# Designing a minibinder for a high-potential iron-sulfur protein

The target is high-potential iron-sulfur protein isozyme 1 from Ectothiorhodospira mobilis.

Target sequence: AEKLEESSAEAKALSYVHDATTSGHDSYQEGQKCINCLLYTDPSQEEWGGCAVFPGKLVNANGWCTAYVARG

Starting binder sequence: MKEEAERFLREFAEMAKRVRSLEEMEREAERWVERLRENPPLLEALKDEELLDEFFREMDKDFNPKTLEEKMQQAIAGLGMALLARAIAES

Predicted structure:
Amino acid sequence: AEKLEESSAEAKALSYVHDATTSGHDSYQEGQKCINCLLYTDPSQEEWGGCAVFPGKLVNANGWCTAYVARG
Amino acid sequence: MKEEAERFLREFAEMAKRVRSLEEMEREAERWVERLRENPPLLEALKDEELLDEFFREMDKDFNPKTLEEKMQQAIAGLGMALLARAIAES
């Protein structure tokens, strides 16, 4: 699968960034990142993994987007 | 065509707010994208980056989720937005 690019239209639509700590979005809260998101498909993928809202793409485990939902 | 594109986006937003699962959203987004493929002038009008940026910002503002259920609803709508954006860019 192809890595999601921050410049892509779909990434921009959800304000996705590869490094959650660089997000300037009002909804971002410290500690949130793809690997601890409910929608991150396989948490054992510690660098790049699938995400339910970007089908067919890999997101950075340390990334973030506005669709974030805490796993626990 | 601008008015038609704006109407399409508004209707898409209404659908996205009512869909209740990621699986359902994937199917609905596919149906809506197919409508665009059958209407090339409309699809071309939706390649207006400023129009899309404003639409996504307004969709983002429409959510103020506080419960898990509300956060999931925002995520489901987010899948729809991402799939629409992908389809427009790939056309």

All structures and effects described here are computed predictions and may not reflect real binding.

## Round 1

The first mutation is L to F at position 83, where the binder's leucine rests against target P55. Relative to the starting design, this makes a far poorer predicted binder and is dropped. F83 still meets P55, but binder M81 and A82 lose target L14, and A82 also loses F54. The larger ring probably displaces their shared helix.

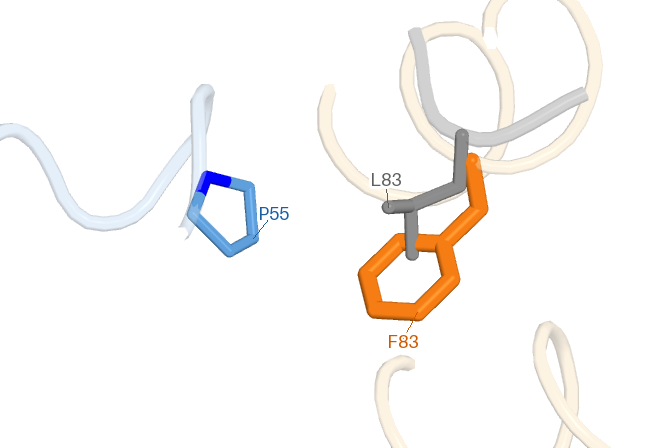
L to F at position 83 beside target P55, with the old side chain gray, the new orange and target residues blue. These views use one predicted model apiece and draw its polar contacts as dashes; the discussion ignores those that don't recur across predictions.

## Round 2

Three mutations come together: W to F at position 32, L to I at 79 and A to I at 85. Binder W32 has no steady contact, L79 lies against target V53 and P55, and A85 meets target A9. The prediction is far worse than for the working design, still the starting sequence. No reliable binding arrangement emerges. Branched isoleucines may fit poorly here, but no single mutation can be blamed.

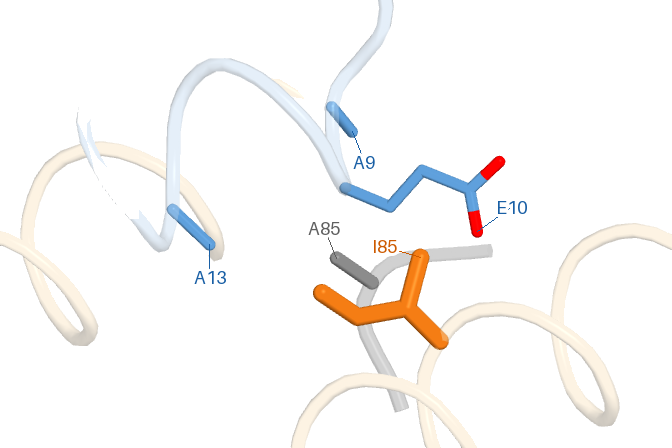
A to I at position 85, with target A9, E10 and A13.

## Round 3

This round combines D to L at position 60, M to W at 72 and A to I at 85. Binder D60 hydrogen-bonds to target H25, while M72 and A85 touch target V69 and A9, respectively. The set seems to hurt predicted binding badly and is discarded. The binder cannot be confidently placed. Sharing I85 with round 2 makes that residue suspect, without proving it responsible.

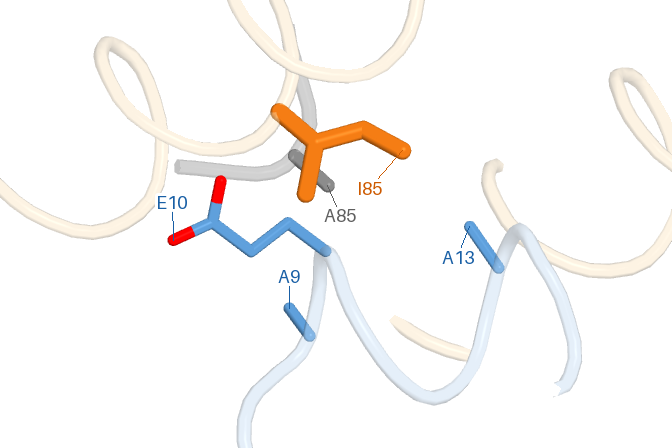
A to I at position 85, near target A9, E10 and A13.

## Round 4

The mutation is R to Y at position 86. The arginine forms a salt bridge with target E10 and hydrogen-bonds to the P55 backbone. Relative to the working design, tyrosine makes a poorer predicted binder, so arginine stays. Y86 still leans on E10 but makes neither polar interaction, suggesting that charge and reach matter here.

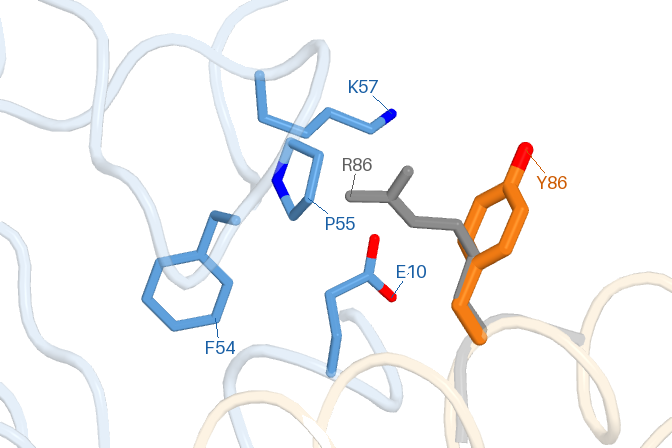
R to Y at position 86, with target E10, F54, P55 and K57.

## Round 5

Next is M to E at position 72, where methionine contacts target V69. Against the working design, the computed result is far worse, and methionine stays. E72 only grazes target L38 and V69, and the binder loses contacts with target A67 and L14. A charged group probably suits this nonpolar patch poorly.

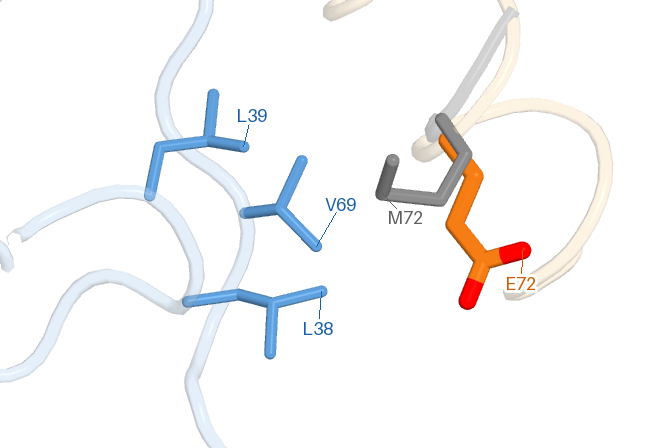
M to E at position 72, with target L38, L39 and V69.

## Round 6

The mutations are D to Y at position 60, A to T at 75 and L to W at 83. The old residues contact target H25, A67 and P55, respectively. Together they appear to weaken modelled binding greatly, and none is kept. No dependable complex is predicted. All three add bulk, and W83 may repeat the difficulty seen with phenylalanine.

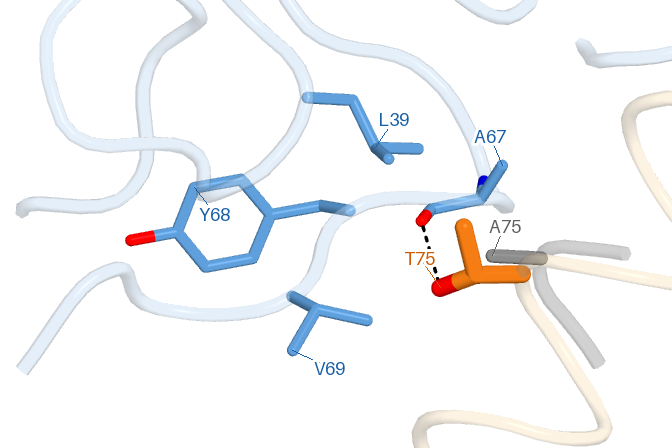
A to T at position 75, with target L39, A67, Y68 and V69.

## Round 7

This round makes L to F at position 22, N to R at 64 and L to R at 68. Binder L22 grazes target L39, A52 and V53, N64 sits in a loop without steady contact, and L68 brushes target V69. The combination makes a better predicted binder and becomes the working design. F22 settles against target L39, R68 hydrogen-bonds to the target's A70 backbone, and R64 finds no steady partner. Binder M72 also gains target L38. Any of these changes may contribute.

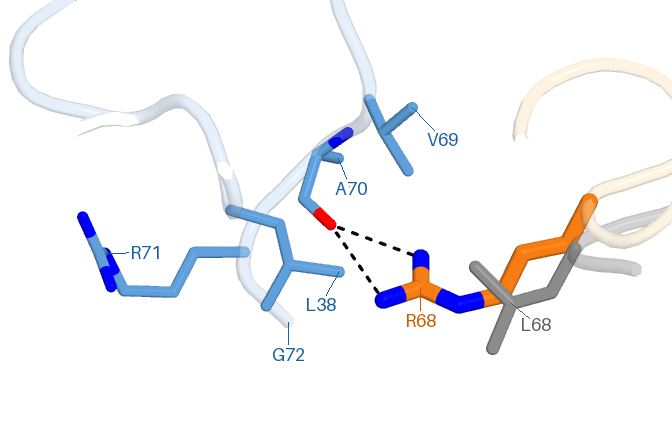
L to R at position 68, with target L38, V69, A70, R71 and G72.

## Round 8

The mutation is Q to N at position 73, a helical site without lasting target contact. Compared with the working design, the prediction is better, and N73 is carried forward. It has no steady contact either, but binder R68 gains a hydrogen bond to the backbone of target R71. The benefit is presumably indirect.

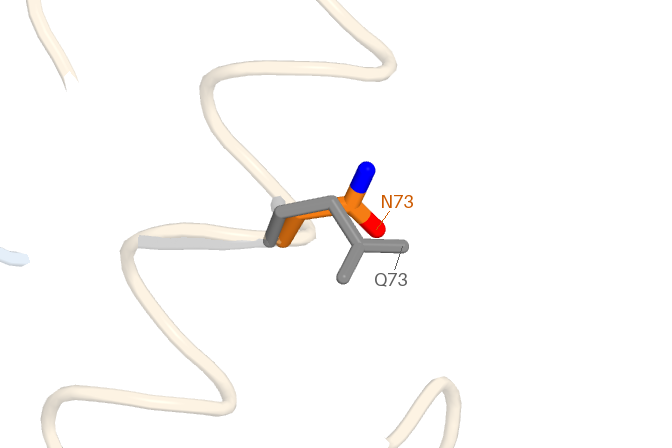
Q to N at position 73, with no target residue near enough to draw.

## Round 9

Here M to E at position 72 joins G to A at 78 and R to L at 86. Methionine covers target L38 and V69, glycine skims L14, and arginine engages E10, P55 and K57. The trio seems to hurt predicted binding and is set aside. Binder A78 gains packing against target L14, but E72 makes only glancing contact and L86 lacks the salt bridge and hydrogen bond. These losses probably outweigh the gain.

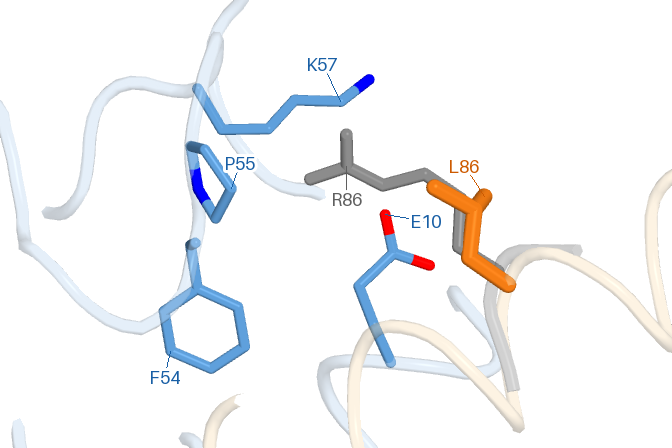
R to L at position 86, with target E10, F54, P55 and K57.

## Round 10

The mutations are D to Q at position 60, R to P at 68 and A to T at 82. Aspartate hydrogen-bonds to target H25, arginine to the A70 and R71 backbone, and alanine sits against L14 and F54. The predicted binder is roughly equivalent, so the working design stands. Q60 adds hydrogen bonds to target S15 and the A13 backbone, T82 adds one to the target's V53 backbone, and P68 loses contact. Gains and losses may cancel.

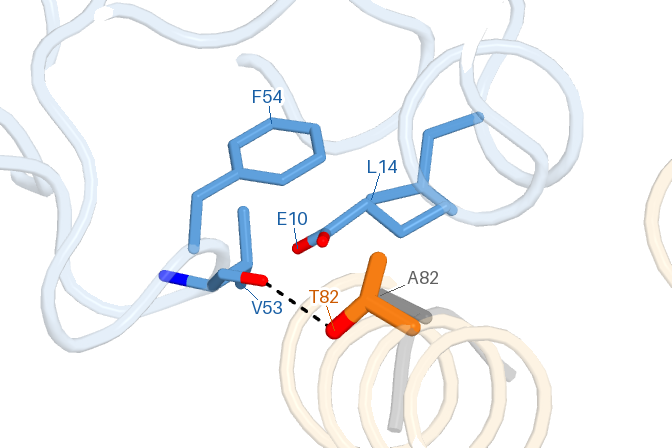
A to T at position 82, with target E10, L14, V53 and F54.

## Round 11

The mutation M to R at position 72 replaces the side chain covering target L38 and V69. Against the working design, the computed outcome is far worse, and methionine is retained. R72 scarcely reaches V69, and binder R68 loses both hydrogen bonds. Since either charge fares badly, this site probably needs a nonpolar residue.

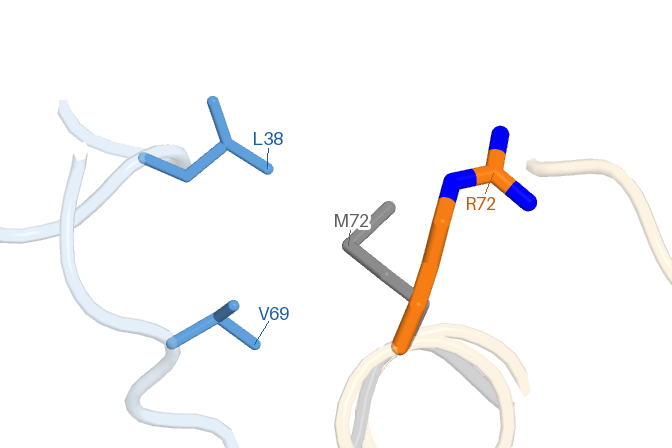
M to R at position 72, with target L38 and V69.

## Round 12

This round combines F to V at position 56, R to W at 68 and A to R at 82. Phenylalanine touches target A13, arginine bonds to the A70 and R71 backbone, and alanine meets L14 and F54. The set seems to damage predicted binding severely and is dropped. The binder's placement becomes uncertain. A long, charged R82 may crowd a nonpolar site, though its effect is not isolated.

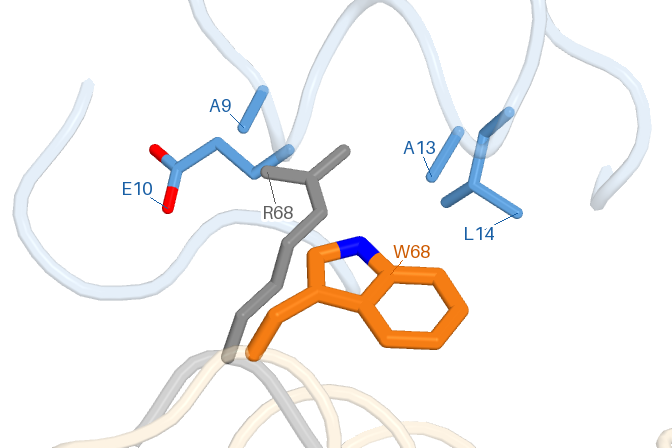
R to W at position 68, with the old binder overlaid on the new pose and target A9, E10, A13 and L14 drawn.

## Round 13

The mutation F to L at position 22 removes the ring lying against target L39. Relative to the working design, this makes an about equivalent predicted binder, and F22 stays. Leucine only brushes the target, while binder M72 shifts from target L38 and V69 to L39. The ring therefore seems unlikely to explain round 7 alone.

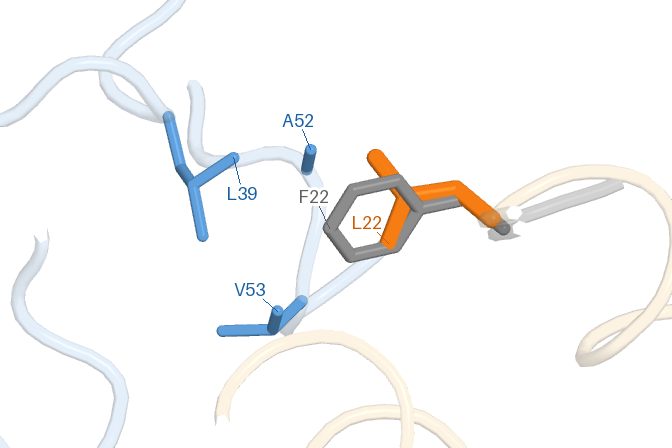
F to L at position 22, with target L39, A52 and V53.

## Round 14

The mutations are R to Y at position 68, A to V at 75 and G to M at 78. Arginine bonds to target A70 and R71, alanine touches A67, and glycine skims L14. The prediction roughly matches the working design, which is kept. On the target, tyrosine meets L38, valine adds L39, and methionine spans L14, T66 and A67. This packing may merely offset the lost hydrogen bonds and binder M72's lost contact with target V69.

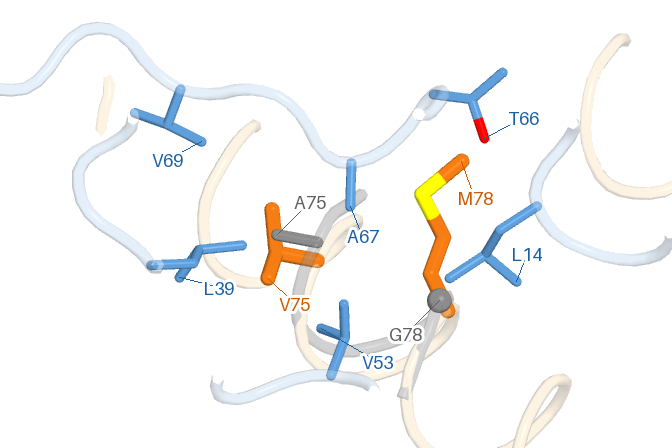
A to V at position 75 and G to M at 78, with target L14, L39, V53, T66, A67 and V69.

## Round 15

This round makes K to R at position 2, W to Y at 32 and Q to K at 74. The first two sites lack steady contacts, and glutamine grazes target T66. The set seems to help predicted binding and is adopted. Binder R2 and Y32 remain unengaged, K74 brushes target S27 and T66, and K71 regains target V69. These small changes do not clearly explain the gain.

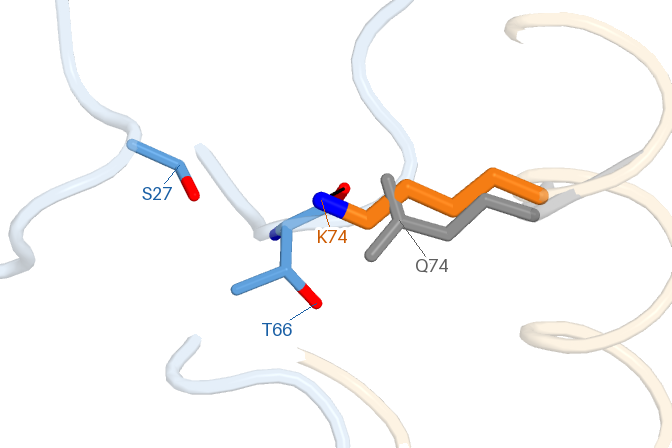
Q to K at position 74, with target S27 and T66.

## What the target wants

The best design carries the mutations of rounds 7, 8 and 15. It is predicted to bind far better than the start, with a confidently modelled interface.

Final sequence: MREEAERFLREFAEMAKRVRSFEEMEREAERYVERLRENPPLLEALKDEELLDEFFREMDKDFRPKTREEKMNKAIAGLGMALLARAIAES

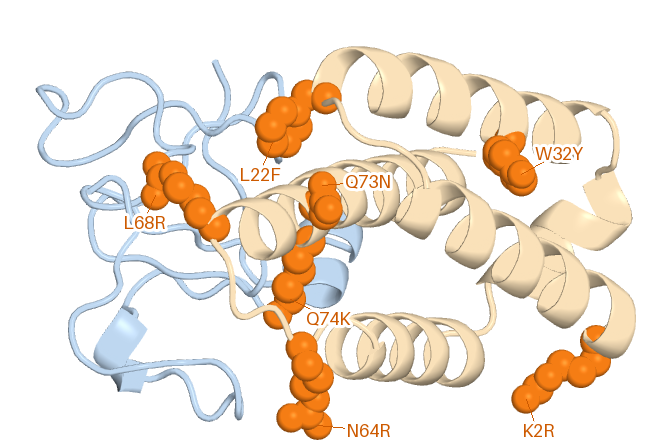
The final complex, with the target pale blue, the binder pale orange and side chains that differ from the start as orange spheres.

The predictions favor an interface carried by the binder's fifth helix. Its nonpolar center places M72 on target L38 and V69, A75 on A67, L79 on V53 and P55, A82 on L14 and F54, and A85 on A9. At one end, arginine is favored at position 86 to pair with target E10. At the other, binder R68 bonds to the target backbone, though it appears replaceable alongside other mutations. The fourth helix adds F56 against target A13, D60 bonding to H25, and E49 pairing with K12.

The predictions argue against charge at binder position 72, phenylalanine at 83 and loss of arginine at 86. Isoleucine at 85 and arginine at 82 are suspect only from combinations. Modest growth at 75 and 82, or methionine at 78, seems tolerated in combination, but extra contacts alone do not ensure stronger predicted binding.